The target is the YbjN domain-containing protein from Henriciella mobilis.

Target sequence: MEARPMKSLLIAAGLLALSLSAHAQETIVEYLSDDVVQTAFTENGSSDAQKLSSDGDEPIWAGTIDGYTIYLSGVACDEMNQQCQGLRLISIQNYPSNVTDKAAFLASTNEMFAAVKTASFDDESWMINYYVILNGGVTQQNINELTGIYVDLVETMFDRLSGDAEASE

Starting binder sequence: MTLEELIEKAKRYLTPEQLKKFLEKVEEVKEEYDDPEEIFNIGLTEARAFMILNWMKEYGKSQ

The two are predicted to dock like this:
Amino acid sequence: MEARPMKSLLIAAGLLALSLSAHAQETIVEYLSDDVVQTAFTENGSSDAQKLSSDGDEPIWAGTIDGYTIYLSGVACDEMNQQCQGLRLISIQNYPSNVTDKAAFLASTNEMFAAVKTASFDDESWMINYYVILNGGVTQQNINELTGIYVDLVETMFDRLSGDAEASE
Amino acid sequence: MTLEELIEKAKRYLTPEQLKKFLEKVEEVKEEYDDPEEIFNIGLTEARAFMILNWMKEYGKSQ
């Protein structure tokens, strides 16, 4: 069974979801929820977003948008991790193979765009972070849009850095 | 690459705790997918989610 049957099933569900999503997109969001996250991924072309955390733990989801694995974690959560007033979008890639000075590499990536923060994730990989507050309320549509913009920045940054590494300065 | 070859690569650079999470997820999903790289990516996603949560604890409260 290839991916084709999944797409056929999603076309029918997608028409219903688009109608419901139009009304839900005007909803004011103050707290992160599975519905908020699933909508943000679905509106950006992902059908595979899953919550990877257990109930009671700090929440984190992951899904695929445009071929990138995107993590979305809850932030500013209460002690029981039931209400989170922010979210963080995270993408991770291995350092390019020609990088010998990781601190210099990260410094250069942080100069590319003001909207995101880059950091080392572990010895072999780095990450792009985007922090979003929900305090005061935002529309679901705002969350959908910022998710898409984040992925566009990630794509641009990763593509540009792969080209720079190959070009060799 | 076969799934076994991909797992051997992961053993070289994942910490023991990350590798445990990775292997648990691979075992859970390996019968549901045909593509070894997809199985590997699902497992890696699980291990990295675990590390993100640890990274957030090390940086202090999520803000």

All structures and binding effects described here are computed predictions, and none has been measured.

## Variant 1: R48Y

R48Y is predicted to diminish binding relative to the starting design, which serves as the first reference. Binder R48, on helix 3, lies against target Y71, I92 and F121, while the tyrosine variant cannot be placed reliably on the target. A rigid, neutral ring may be a poor substitute for a flexible, positively charged side chain beside these aromatics.

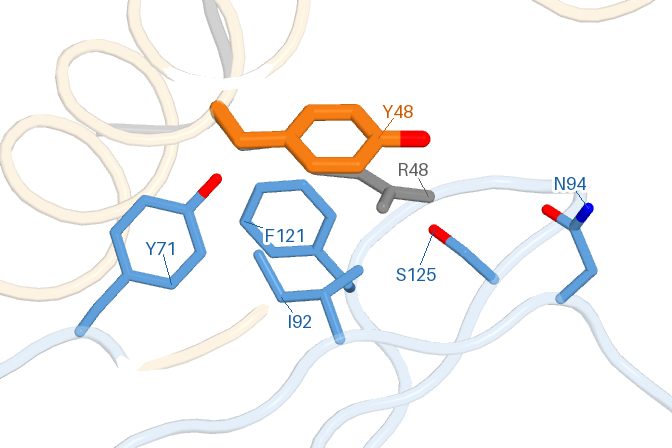
R48Y with the old side chain in gray, the new one in orange, and target Y71, I92, N94, F121 and S125 in blue. Here and below, any dashes link polar atoms that lie close in one sampled model; only those that persist from model to model count as bonds in the text.

## Variant 2: A49V

With A49V, the binder is predicted to bind more weakly. Its A49, also on helix 3, nestles among target L52, I60 and Y71, and valine leaves the binding mode uncertain. Valine suits these hydrophobic neighbors chemically, so the likely trouble is its extra bulk.

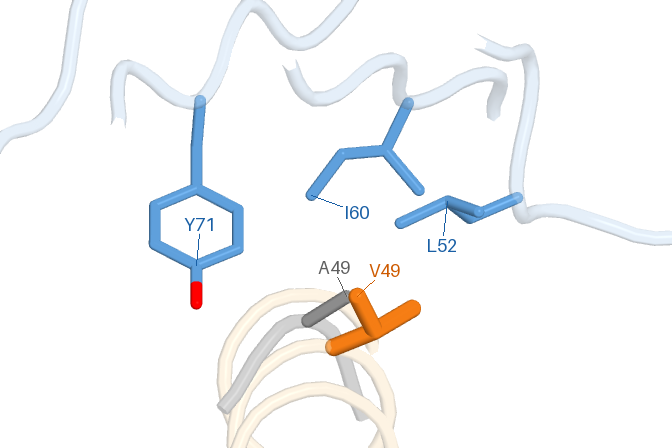
A49V beside target L52, I60 and Y71.

## Variant 3: A49L

A49L is also predicted to diminish binding. Alanine's fit against target L52, I60 and Y71 again gives way to an unsettled complex. Leucine favors helices more than valine does, which points to limited space as the shared problem.

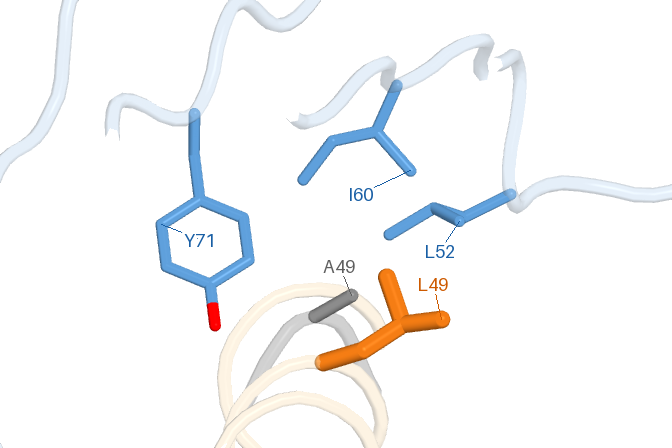
A49L among target L52, I60 and Y71.

## Variant 4: Q63Y

Q63Y leaves predicted binding essentially unchanged and is not kept. The binder's C-terminal glutamine has no lasting contact, whereas tyrosine reaches target A76 and Y131. Binder Y13 also comes to touch target E124. Contacts from a loose chain end may be too transient to help.

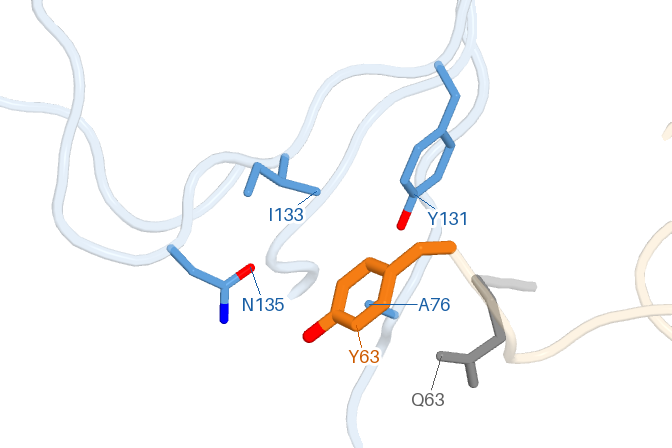
Q63Y near target A76, Y131, I133 and N135.

## Variant 5: E46Q

E46Q is predicted to boost binding and becomes the reference. The glutamate on binder helix 3 only grazes target L52, while glutamine rests against it and hydrogen-bonds to its backbone. The amide can donate a hydrogen bond, which a charged carboxylate cannot, and losing the charge may ease the approach to this acidic target loop.

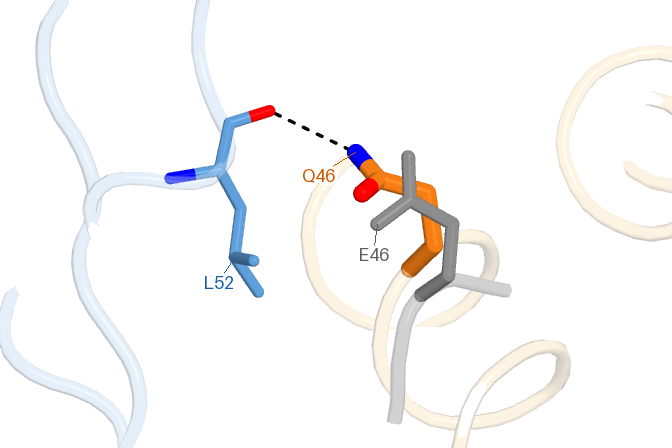
E46Q next to target L52.

## Variant 6: S62N

Adding S62N makes no appreciable difference to predicted binding, so the reference stands. Neither serine nor asparagine at this position in the binder's tail stays in touch with the target.

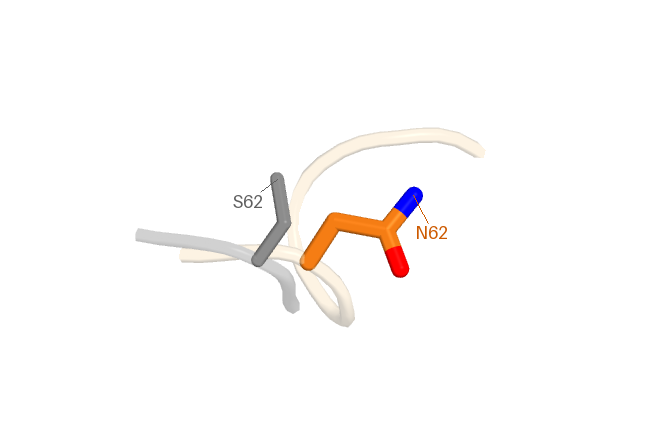
S62N, with no target residue close enough to show.

## Variant 7: Y13E+A47S

The Y13E+A47S variant is predicted to bind more tightly, and both replacements join E46Q in the reference. Binder positions 13, on helix 1, and 47, on helix 3, lack persistent target contacts before and after. The contacts do not explain the gain, and neither replacement can be credited alone.

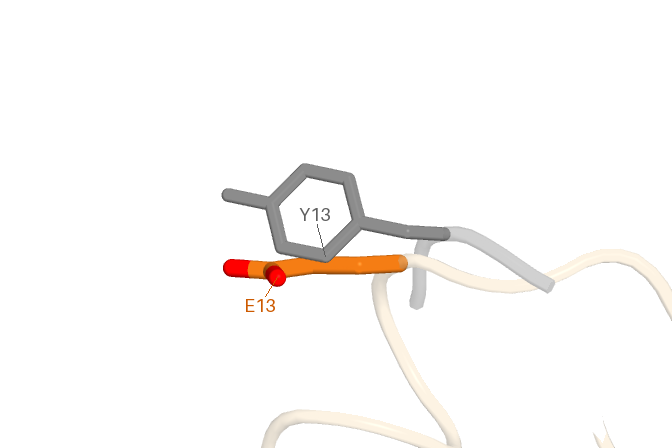
Y13E, with the old binder overlaid on the new pose and no target residue within drawing range.

## Variant 8: D34S

D34S is predicted to diminish binding sharply. Binder D34 sits in a loop with no regular target contact, yet the serine variant has no dependable docking position. No direct contact accounts for this, though aspartate might help shape the binder's own loop.

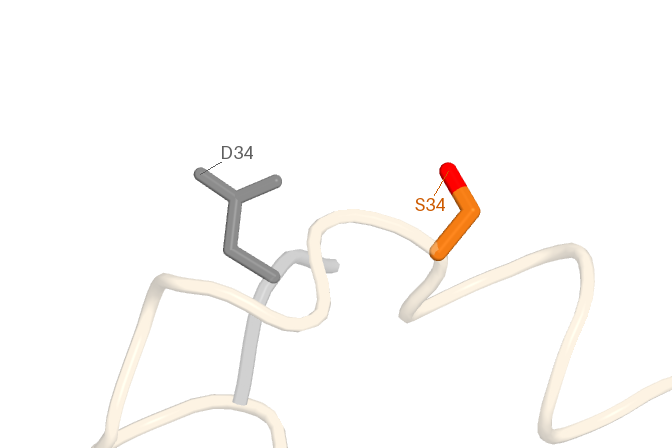
D34S overlaid on the earlier design's pose, with no target residue near enough to appear.

## Variant 9: L44N+A49R

With L44N+A49R, the binder is predicted to bind much more weakly. On helix 3 of the reference, L44 brushes target Y71 and A49 fits against target L52, I60 and Y71. The variant's placement is unresolved. Crowding by arginine would agree with the valine and leucine results at 49, but the polar, helix-disfavoring asparagine could also contribute.

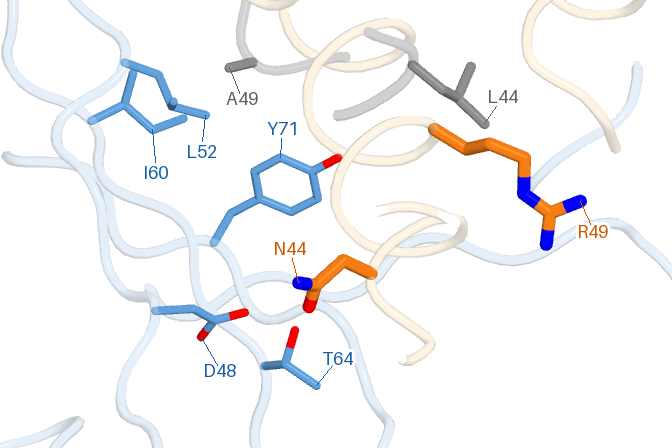
L44N+A49R overlaid on the earlier design's pose, with target D48, L52, I60, T64 and Y71.

## Variant 10: R48S

R48S is predicted to diminish binding greatly. In the current reference, binder R48 lies along target Y71 and I92, and with serine no clear arrangement emerges. Serine is probably too short to cover these residues, and it lacks a positive charge to attract the tyrosine ring.

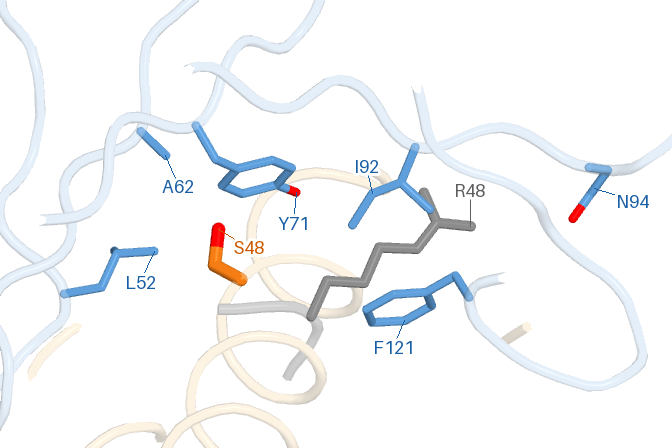
R48S with target L52, A62, Y71, I92, N94 and F121.

## Variant 11: T45V+M56K

T45V+M56K is predicted to bind far more weakly. On binder helix 3, T45 meets target Y71 and M56 meets target S73 and V75, while the variant cannot be docked with any certainty. It loses a hydroxyl at one site and puts a charge beside a valine at the other, and this result cannot separate the effects.

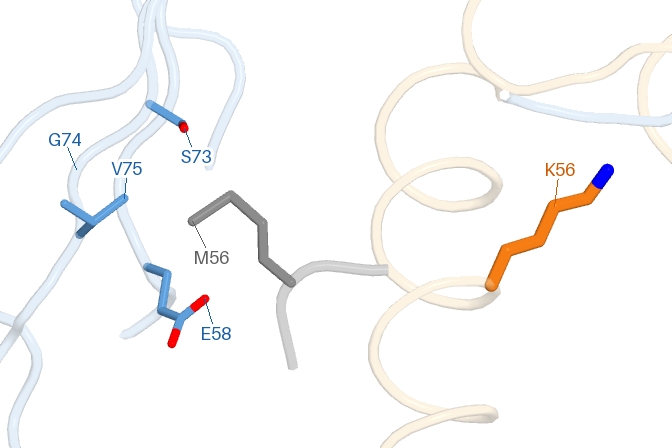
M56K overlaid on the earlier design's pose, near target E58, S73, G74 and V75.

## Variant 12: R48E

A large drop in binding is predicted for R48E. Where binder R48 covers target Y71 and I92, glutamate yields no trustworthy complex. Its shorter, negatively charged side chain is probably ill suited to an aromatic ring face and to a generally acidic target.

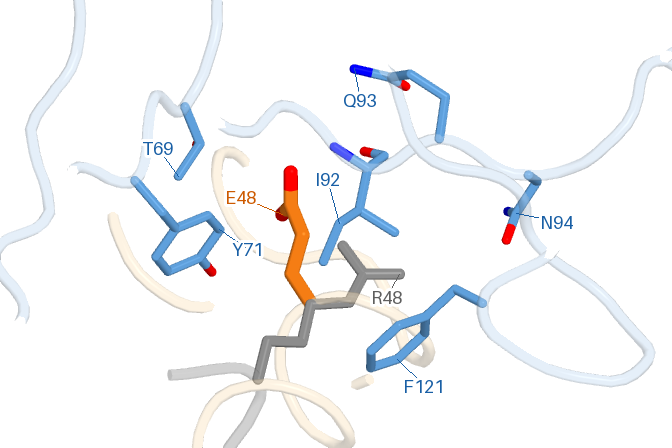
R48E with target T69, Y71, I92, Q93, N94 and F121.

## Variant 13: R48K+M56G

R48K+M56G is predicted to diminish binding. Binder K48 keeps arginine's contacts with target Y71 and I92 and also reaches F121, whereas G56 gives up methionine's hold on target S73 and V75. Nearby, binder W55 loses target R88, and binder K57 gains a salt bridge to target E58.

Unlike tyrosine, serine or glutamate, lysine at 48 allows a well-defined complex, suggesting that a long, positive side chain suits the site. Glycine's missing side chain and low helix propensity could explain the decline, but neither replacement is tested alone.

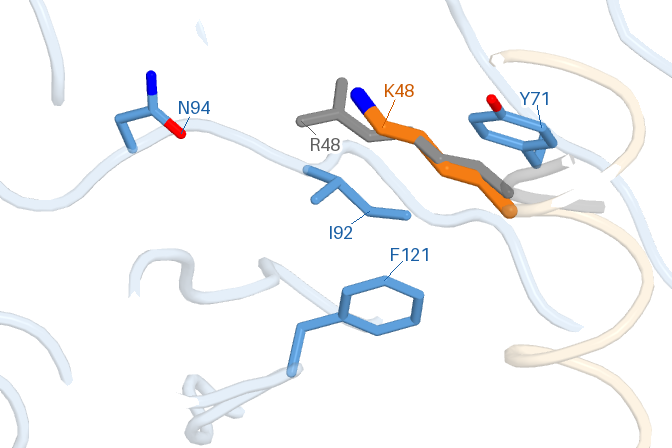
R48K beside target Y71, I92, N94 and F121.

## Variant 14: T45V

On its own, T45V is predicted to bind much more weakly. Binder T45 rests on target Y71, and valine leaves the binder's position in doubt. The two side chains are similar in size, so the hydroxyl appears to matter, although no hydrogen bond from it is seen. This replacement could suffice to explain the T45V+M56K result, leaving the effect of M56K unknown.

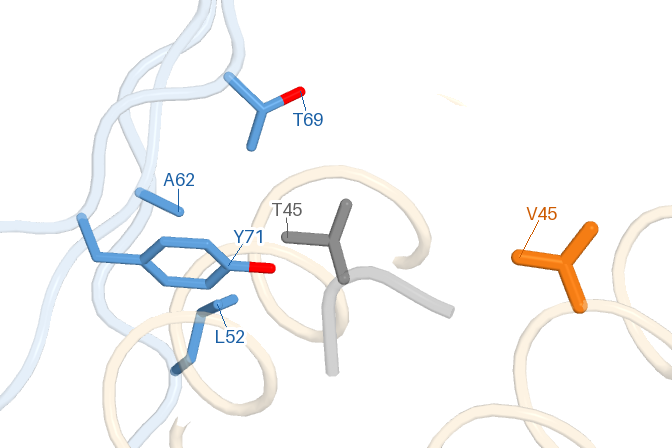
T45V overlaid on the earlier design's pose, with target L52, A62, T69 and Y71.

## Variant 15: G43L

G43L is predicted to boost binding greatly and is carried into the reference. Neither glycine nor leucine at this helix 3 position maintains contact with the target. Elsewhere, binder K9 gains a salt bridge to target D122, and binder K21 a hydrogen bond to target S54. The benefit seems indirect: leucine may stabilize the helix and its fit against the rest of the binder, positioning those lysines better.

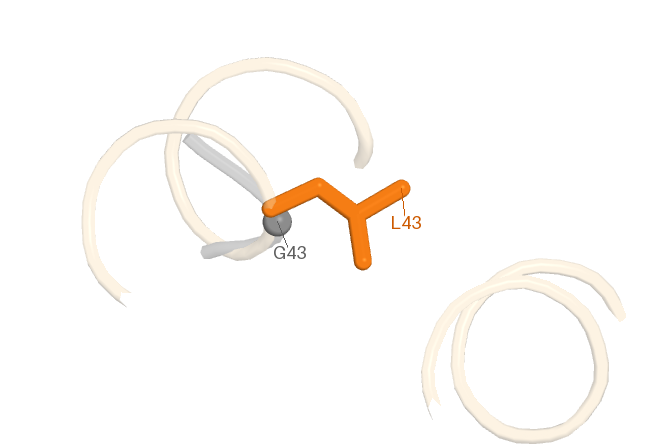
G43L, with no target residue close enough to be drawn.

## Variant 16: A49L

Applied to this reference, A49L is predicted to diminish binding severely. Binder A49 still sits against target L52, I60 and Y71, and leucine again prevents a well-defined complex. The replacements adopted since its earlier test apparently make no extra room here.

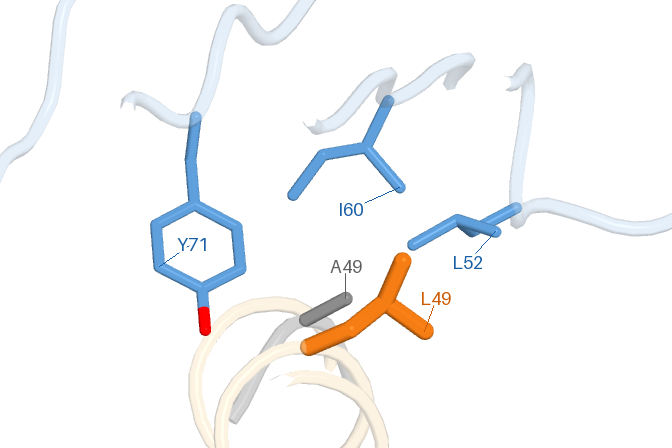
A49L next to target L52, I60 and Y71.

## Variant 17: Q46E

The reversion Q46E is predicted to bind more weakly, so glutamine stays. The hydrogen bond from binder Q46 to the backbone of target L52 disappears, and glutamate makes only glancing contact. This mirrors the E46Q result and supports a role for the amide.

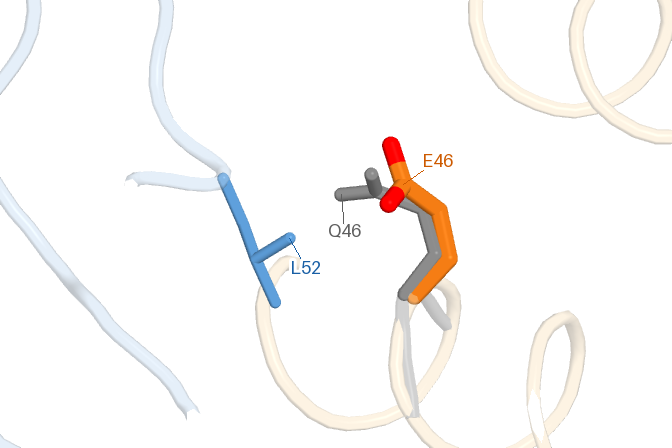
Q46E beside target L52.

## The resulting design

The best design carries Y13E+G43L+E46Q+A47S. It has a confidently modelled interface and is predicted to bind far more tightly than the starting binder.

Final binder sequence: MTLEELIEKAKRELTPEQLKKFLEKVEEVKEEYDDPEEIFNILLTQSRAFMILNWMKEYGKSQ

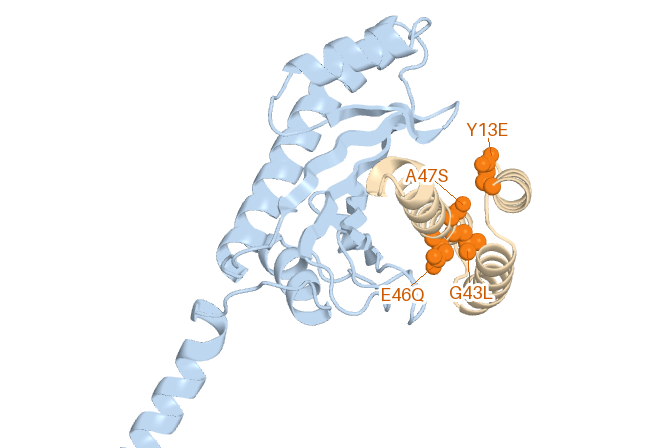
The whole final complex, with the target in pale blue, the binder in pale orange, and side chains that differ from the start as orange spheres.

## What this target wants from a binder

The predictions favor a helix laid across the target's strands around Y71. At binder position 45 they favor threonine over valine, and at 46 a glutamine that bonds to the backbone of target L52. Position 48 appears to need a long, positive side chain over target Y71 and I92, with arginine the best supported. Position 49 favors the small alanine against target L52, I60 and Y71.

Hydrophobic side chains continue the modelled interface. Binder I52 contacts target I60, Y71, I90, I92 and F121. Binder M51 meets target F121, binder L53 meets target E58 and I60, and binder W55 meets target R88 and M127. These four positions are never varied. Binder M56, against target S73 and V75, is replaced only in combinations, both predicted to weaken binding.

Around the edge, lysines complement the target's acidic residues: binder K9 pairs with target D122, binder K21 with target D57 and S54, and binder K61 with target E58. Away from the interface, the predictions favor leucine at binder position 43, aspartate at 34, and Y13E+A47S as a pair.

They disfavor anything bulkier than alanine at 49, tyrosine, serine or glutamate at 48, valine at 45, glutamate at 46 and serine at 34. The replacements tried at the binder's C-terminus offer no predicted gain.